# Fitting a minibinder to adenylate kinase

A loop proline, nestled against the binder's helices, marks this site on adenylate kinase from the Microgenomates group. The binder is a 69-residue helical minibinder. All structures and binding outcomes here are computed predictions, and none comes from an assay.

Target sequence: MNLIILGAPGSGKSTQAKLLADALCLPCLEASNLLYFLSQENSEKGRVVKKAMAEGSLVADNLAVAAMDEQLVSPNYQKGVVIDGFPRSLGQAQKFKLPIDKVLYIDVSDKENTQRLFKRGRPDDMPETIRKRLTIYHQETEPVLDFYARQGRLIKVDGERPIELIHKDILKKIKK

Starting binder: SKEFEELYRKIMSDPKKRESFLSILEEGFFYGGKEIVREIFSEEDLAKIAEQMGLDPDLFERFFLRFFQ

Predicted structure:
């Protein structure tokens, strides 16, 4: 079973992705940490990525789909995967080759997302940047939701609830 | 360049700096394109992020944007 978890910045999608992966005994592949995980591999590929990152050299241009596809050929994903935060654009969704069973969208308002990110308080969690990130997310990622909805694969989940209730709702909805 | 490598080591040695840098880098990578990256992260935004990390704003911007040429 191959599942995608999507949600705007601040939605709690990563928490839900990990809970779901654990409940299904599946690995969780986090898109947001892909470059870092690749750079840490004890392999020639990992050393090349690590050097490229340290030098500010180009990592393979516009190959987010290829990077995900390459990672997913690992034996670890043969029985299924929970993918966290990919695809992020319609072009990526159309090019992504892995058969997807369901896409779970963690629906949280921009106001609530903004509050959560502000409380997190990382250097990149500035109010103006948060607003731009949410705007770009809706512009680029909402067509992805439509793409999977037209296939009957999209499940929207109310993300403004306690973590455990969201998790139970997800498990109920993927079972039908 | 050695100045980029030194900057990278400084970022990656601190978990909070590393987390922030990887987050914005991968966000730009997965949306693709220099234009979208500049729409999210203006010169002023990158300078403020660099200052929060204790980094040279001009050096940080040059380093970050090399990933999206």
């Amino acid at each position: 079973m191959n599942l995608i978890i999507l949600g705007a910045p601040g939605s709690g999608k990563s928490t839900q992705a990990k809970l779901l992966a654990d409940a299904l005994c599946l690995p969780c592949l986090e898109a947001s940490n892909l470059l870092y995980f690749l750079s840490q591999e004890n392999s020639e590929k990992g050393r090349v990525v690590k050097k490229a990152m340290a030098e500010g050299s180009l990592v393979a241009d516009n190959l987010a789909v290829a990077a995900m596809d390459e990672q997913l050929v690992s034996p670890n994903y043969q029985k299924g995967v929970v993918i966290d935060g990919f695809p992020r654009s319609l072009g990526q969704a159309q090019k992504f080759k892995l058969p997807i069973d369901k896409v779970l969208y963690i629906d949280v308002s921009d106001k609530e997302n903004t509050q959560r990110l502000f409380k997190r308080g990382r250097p990149d969690d500035m109010p103006e940047t948060i607003r731009k990130r949410l705007t770009i997310y809706h512009q680029e990622t909402e067509p992805v939701l439509d793409f999977y909805a037209r296939q009957g694969r999209l499940i929207k989940v109310d993300g403004e609830r306690p973590i455990e209730l969201i998790h139970k709702d997800i498990l109920k909805k993927i079972k039908k | 360049s050695k100045e980029f490598e030194e900057l990278y080591r400084k970022i990656m040695s601190d978990p909070k700096k590393r987390e922030s840098f990887l987050s914005i880098l991968e966000e730009g990578f997965f949306y693709g394109g220099k234009e979208i990256v500049r729409e999210i992260f203006s010169e002023e935004d990158l300078a403020k992020i660099a200052e929060q990390m204790g980094l040279d704003p001009d050096l940080f911007e040059r380093f970050f944007l090399r990933f999206f040429q």

Each mutant carries substitutions in the binder and is compared with the current lead, the best design so far, from which it is made.

## 1. Glu19Asp/Glu27Asp

Binder Glu19 grazes target Arg122, while binder Glu27 rests against target Arg133 in a salt bridge. Does shortening both to aspartate bring about stronger binding than the starting design's?

Yes, stronger binding is predicted, and this mutant becomes the current lead. Asp19 forms a salt bridge with Arg122, and Asp27 pairs with target Arg88 and Arg133. Shorter acids may meet these arginines better, though neither substitution can be credited alone.

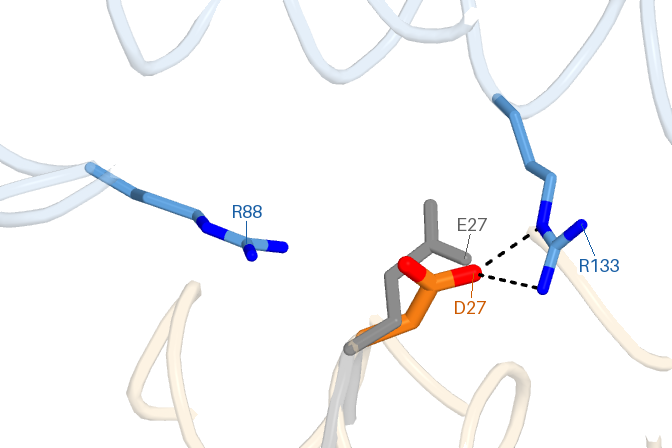
Glu27Asp beside target Arg88 and Arg133, with the old side chain gray, the new one orange and target residues blue. Here and below, any dashes link polar atoms that lie close in one sampled model; a bond that most other predictions lack is treated as absent in the text.

## 2. Ser20Asp

Binder Ser20 touches the target's loop proline, Pro123, and hydrogen-bonds to the backbone and side chain of neighboring Asp124. Does Ser20Asp weaken or strengthen binding?

It greatly weakens predicted binding. No reliable pose emerges, but an acid here would plausibly repel Asp124 while removing serine's hydrogen-bond donor.

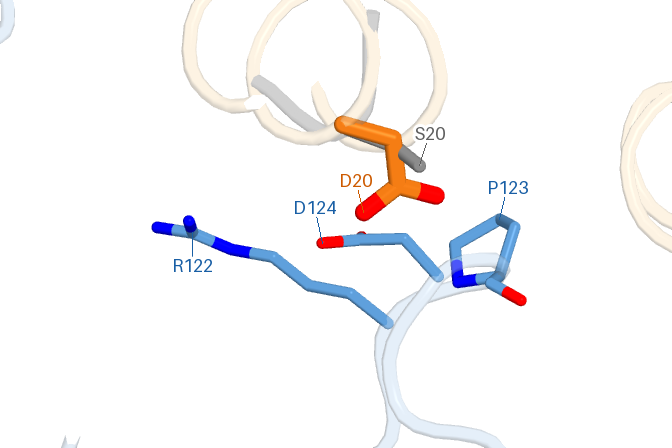
Ser20Asp laid onto the earlier pose, near target Arg122, Pro123 and Asp124.

## 3. Arg66Ser

Binder Arg66 hydrogen-bonds to the backbone of target Glu55 and Gly56. If the binder carried Arg66Ser, would binding get stronger?

No, it is predicted to weaken instead. Serine may be too short to reach that backbone, although the pose is too uncertain to tell.

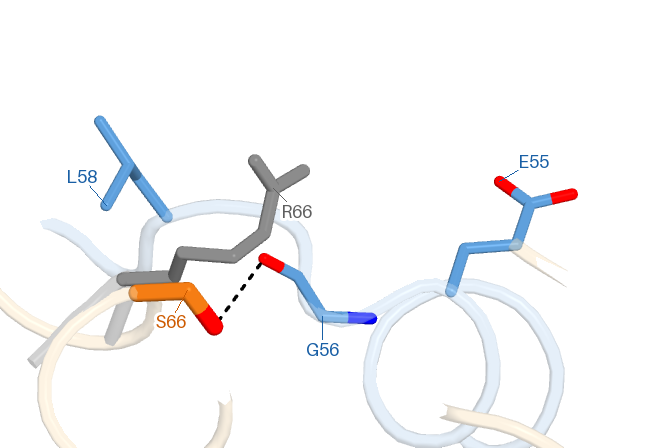
Arg66Ser with target Glu55, Gly56 and Leu58.

## 4. Asp19Glu/Leu59Glu

Binder Asp19 pairs with target Arg122, whereas binder Leu59 has no lasting target contact. Does Asp19Glu/Leu59Glu improve recognition of the target?

No, modelled recognition worsens. Glu19 touches Arg122 without the salt bridge, and bridges to target Arg88 and Lys132 also disappear, despite new contacts elsewhere. Poorer charge pairing may be responsible, but Glu59 could also disturb the binder's fold.

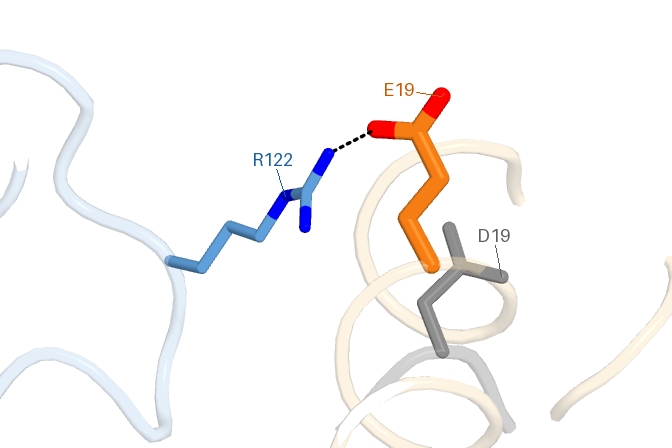
Asp19Glu beside target Arg122.

## 5. Phe4Asp

Binder Phe4 only brushes target Ala54 and Glu55. What is Phe4Asp likely to do to binding?

It is expected to diminish it. Asp4 makes no persistent target contact, and more distant contacts with target Arg88 and Ala60 vanish. The effect may be indirect, perhaps through altered packing of the binder's first helix.

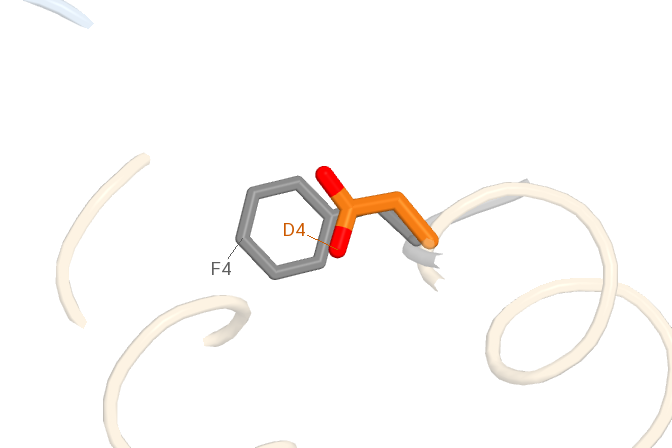
Phe4Asp, with the old binder laid onto the new pose and no target residue close enough to draw.

## 6. Phe63Tyr

Binder Phe63 lies against target Ala54 and Gly56. True or false: Phe63Tyr would boost affinity?

False; predicted affinity stays about level, and the current lead stands. Tyr63 still touches Gly56 and trades the Ala54 contact for a hydrogen bond to the backbone of target Met53. The gain and loss may cancel.

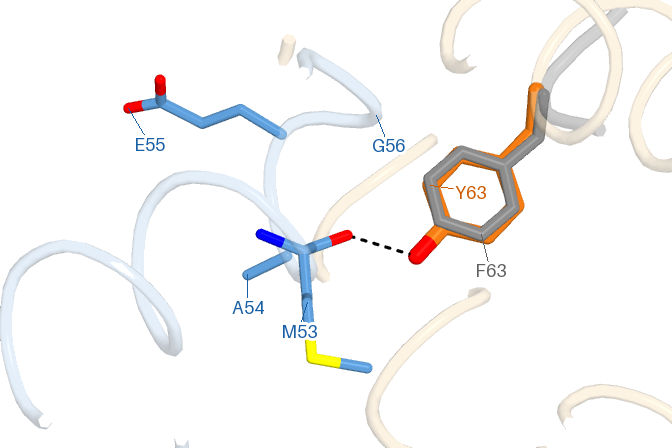
Phe63Tyr with target Met53, Ala54, Glu55 and Gly56.

## 7. Leu22Phe/Phe64Leu

Binder Leu22 touches target Tyr36, while binder Phe64 has no regular target partner. Does Leu22Phe/Phe64Leu bring about stronger binding than the current lead's?

Yes, computed binding is stronger, and both substitutions carry forward. Phe22 spans target Leu35, Tyr36 and Met53, while Leu64 stays off the interface. The larger ring probably fills this hydrophobic patch better, though its effect is not isolated. The gain comes despite binder Asp27 losing its bridge to target Arg88.

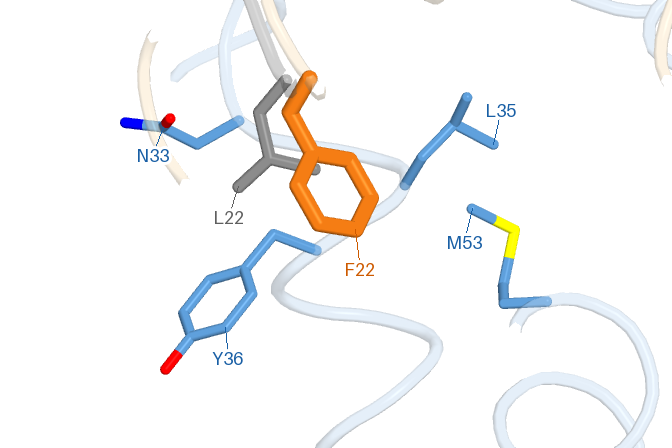
Leu22Phe among target Asn33, Leu35, Tyr36 and Met53.

## 8. Arg66Ser

In the current lead, binder Arg66 hydrogen-bonds only to the backbone of target Gly56. Does Arg66Ser now weaken or strengthen binding?

Neither; predicted binding is roughly steady, and arginine stays. Ser66 scarcely reaches Gly56, but binder Lys16 gains a hydrogen bond to the backbone of target Gly121, and binder Asp19 regains its bridge to target Arg122. These may compensate, or Arg66 may simply contribute less than it did before mutant 7.

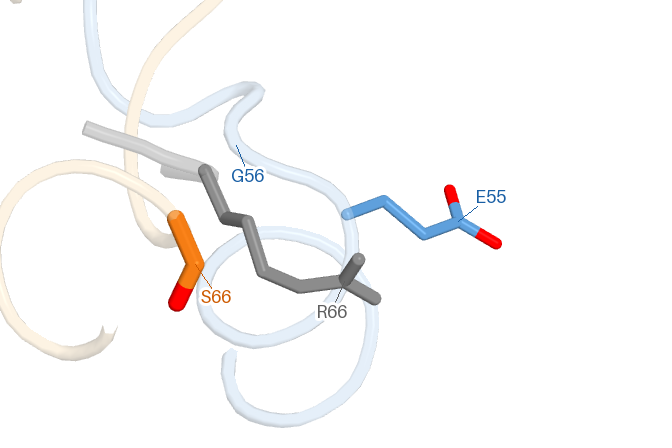
Arg66Ser with target Glu55 and Gly56.

## 9. Tyr31Leu/Phe41Gly

Binder Tyr31 contacts target Arg88, Ile136 and Glu140, and binder Phe41, in a loop, contacts target Asp124 and Thr129. If the binder carried Tyr31Leu/Phe41Gly, would binding get stronger?

No, it is predicted to weaken sharply, with no dependable pose. Removing both rings probably costs substantial packing, and glycine may loosen the loop.

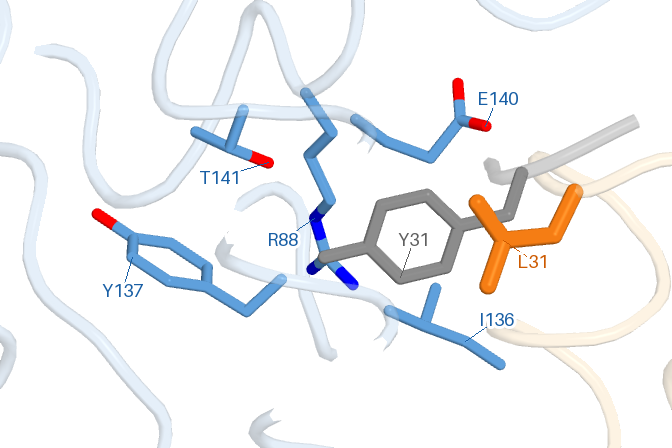
Tyr31Leu laid onto the earlier pose, near target Arg88, Ile136, Tyr137, Glu140 and Thr141.

## 10. Tyr31Leu/Asp45Gln

Binder Tyr31 has the contacts just described, and binder Asp45 touches target Met126 and Thr129, near the like-charged Glu128. Does Tyr31Leu/Asp45Gln confer improved recognition?

No, predicted recognition worsens. Leu31 retains only target Glu140, and Gln45 only Met126. Lost packing seems to outweigh any relief from repulsion. Both mutants containing Leu31 fare worse, which suggests a role for the ring without isolating it.

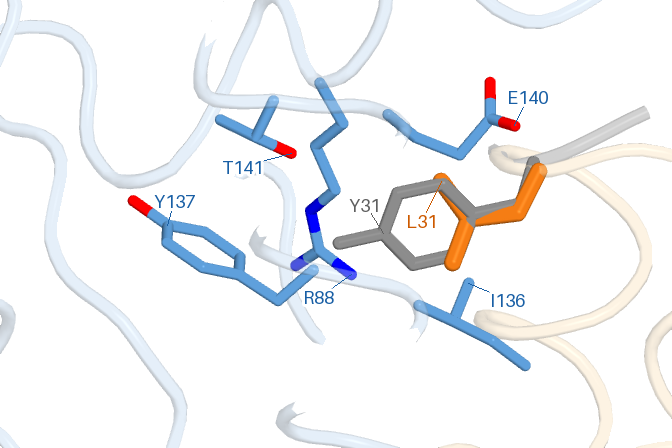
Tyr31Leu with target Arg88, Ile136, Tyr137, Glu140 and Thr141.

## 11. Ile40Glu

Binder Ile40 sits against a target helix at Thr129, Lys132, Arg133 and Ile136. What is Ile40Glu likely to do to binding?

Modelled binding diminishes. Glu40 gains a salt bridge with Arg133 and keeps Ile136, but loses Thr129 and Lys132. The new charge pair apparently cannot replace isoleucine's nonpolar fit.

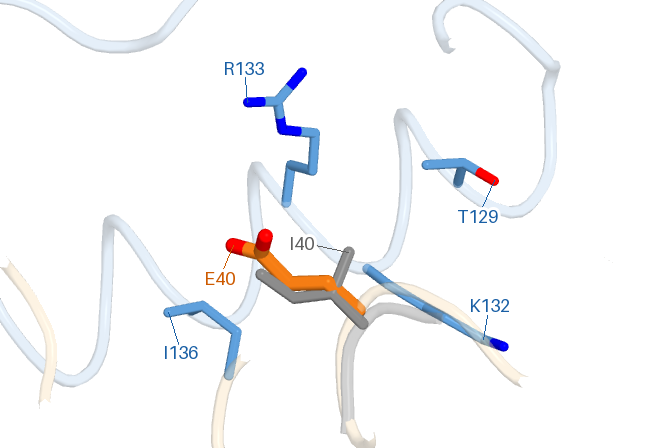
Ile40Glu against target Thr129, Lys132, Arg133 and Ile136.

## 12. Met53Ile/Phe67Leu

The binder's own Met53 touches target Pro123, while binder Phe67 covers target Met53, Gly56 and Leu58. True or false: Met53Ile/Phe67Leu would boost affinity?

False; computed affinity goes down. Ile53 still meets Pro123, but Leu67 only skims its patch, and binder Ser20 loses its hydrogen bond to the backbone of target Asp124. Either substitution could contribute, by reducing coverage or shifting the fit around the proline.

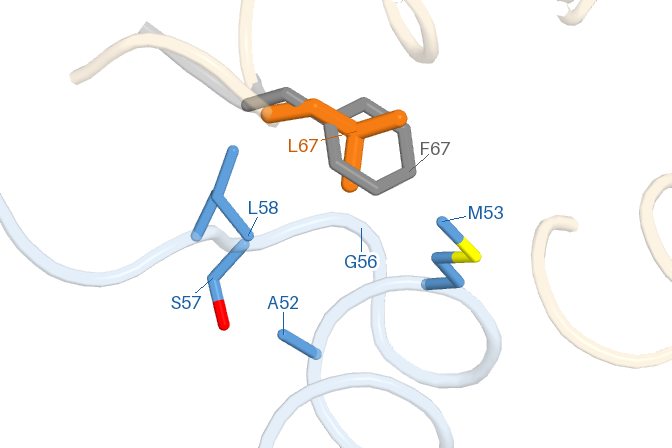
Phe67Leu with target Ala52, Met53, Gly56, Ser57 and Leu58.

## 13. Ser23Asn/Ile40Leu

Binder Ser23 hydrogen-bonds to target Asp124 and Arg133, and binder Ile40 lies along the target helix from Thr129 to Ile136. Does Ser23Asn/Ile40Leu bring about stronger binding?

No, predicted binding weakens. Asn23 loses those hydrogen bonds, and Leu40 loses Thr129. Both substitutions preserve the general chemistry, so size or shape probably matters at one or both positions.

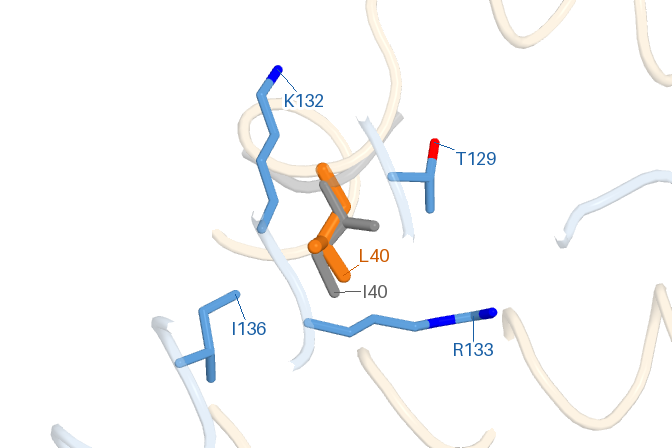
Ile40Leu against target Thr129, Lys132, Arg133 and Ile136.

## 14. Phe29Gln

Binder Phe29 rests on target Leu35, Ala60, Leu63 and Ala64. Does Phe29Gln weaken or strengthen binding?

It greatly strengthens predicted binding, and this mutant becomes the current lead. Gln29 hydrogen-bonds to the target backbone at Ala60, Asp61, Leu63 and Ala64, while binder Phe30 gains contact with target Val65 and Met68. Although the patch looks hydrophobic, a loop enters a helix here. Such junctions often leave backbone groups unpaired, and glutamine's amide probably satisfies them as a phenyl ring cannot.

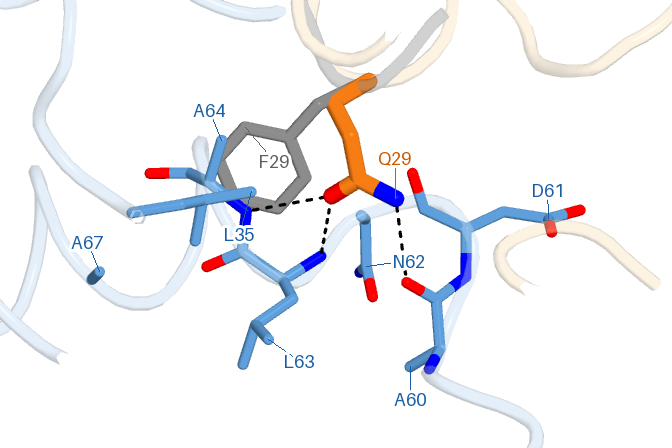
Phe29Gln with target Leu35, Ala60 through Ala64, and Ala67.

## 15. Gln52Val

Binder Gln52 leans on target Pro123. If the binder carried Gln52Val, would binding get stronger?

No, it is expected to weaken. Val52 still touches Pro123; elsewhere, binder Gln29 loses packing against target Leu63 while binder Asp45 gains a bridge to target Lys132. These contacts do not clearly explain the decline.

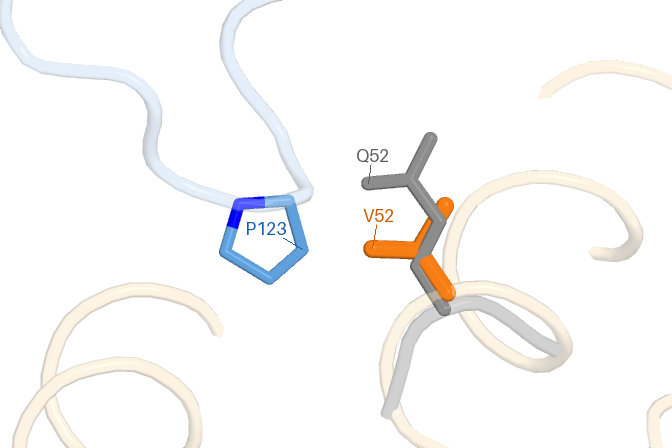
Gln52Val beside target Pro123.

## 16. Met53Phe

Binder Met53 also rests against target Pro123. Does Met53Phe confer improved recognition?

No, modelled recognition becomes far worse, and no trustworthy pose emerges. A rigid ring may crowd a space that flexible methionine fits.

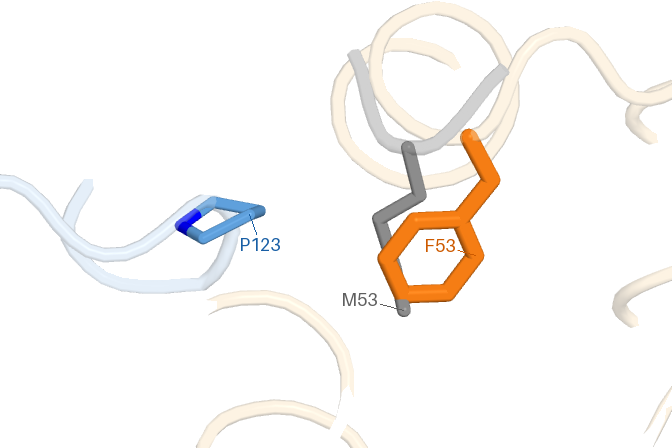
Met53Phe laid onto the earlier pose, beside target Pro123.

## What the target asks of a binder

The best design is mutant 14, which carries Glu19Asp/Leu22Phe/Glu27Asp/Phe29Gln/Phe64Leu. It has a confidently modelled interface and is predicted to bind far better than the starting design.

Final binder: SKEFEELYRKIMSDPKKRDSFFSILEDGQFYGGKEIVREIFSEEDLAKIAEQMGLDPDLFERFLLRFFQ

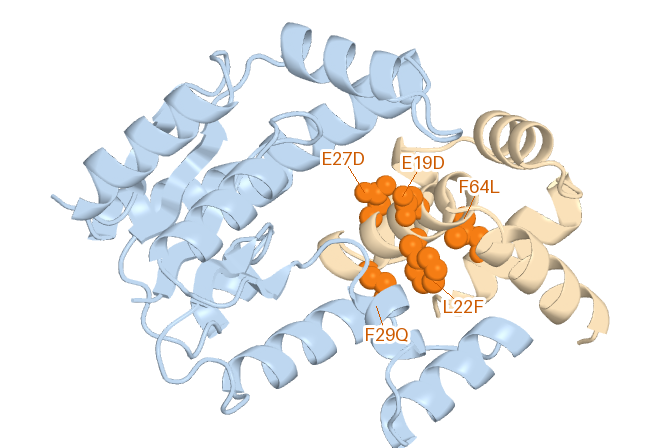
The final complex, with the target pale blue, the binder pale orange and side chains that differ from the start as orange spheres.

The binder's second helix carries much of the interface. There, the predictions most clearly favor Gln29 for bonding to the target backbone from Ala60 to Ala64, and small, neutral Ser20 beside target Asp124. Paired substitutions lend less direct support to short acids at 19 and 27 facing target Arg122 and Arg133, a small hydroxyl side chain at 23, and aromatic rings at 22 and 31. Binder Phe30 packs broadly but is never varied.

Elsewhere on the binder, the predictions favor branched, nonpolar Ile40 against the target helix, Gln52 and flexible Met53 around target Pro123, Phe4 over an acid, and tentatively a ring at 67. Position 63 accepts phenylalanine or tyrosine, while the value of Arg66 depends on the surrounding design. The predictions argue against aspartate at 4 or 20, glutamate at 40, valine at 52, phenylalanine at 53, and removing the rings at 31 and 41 together.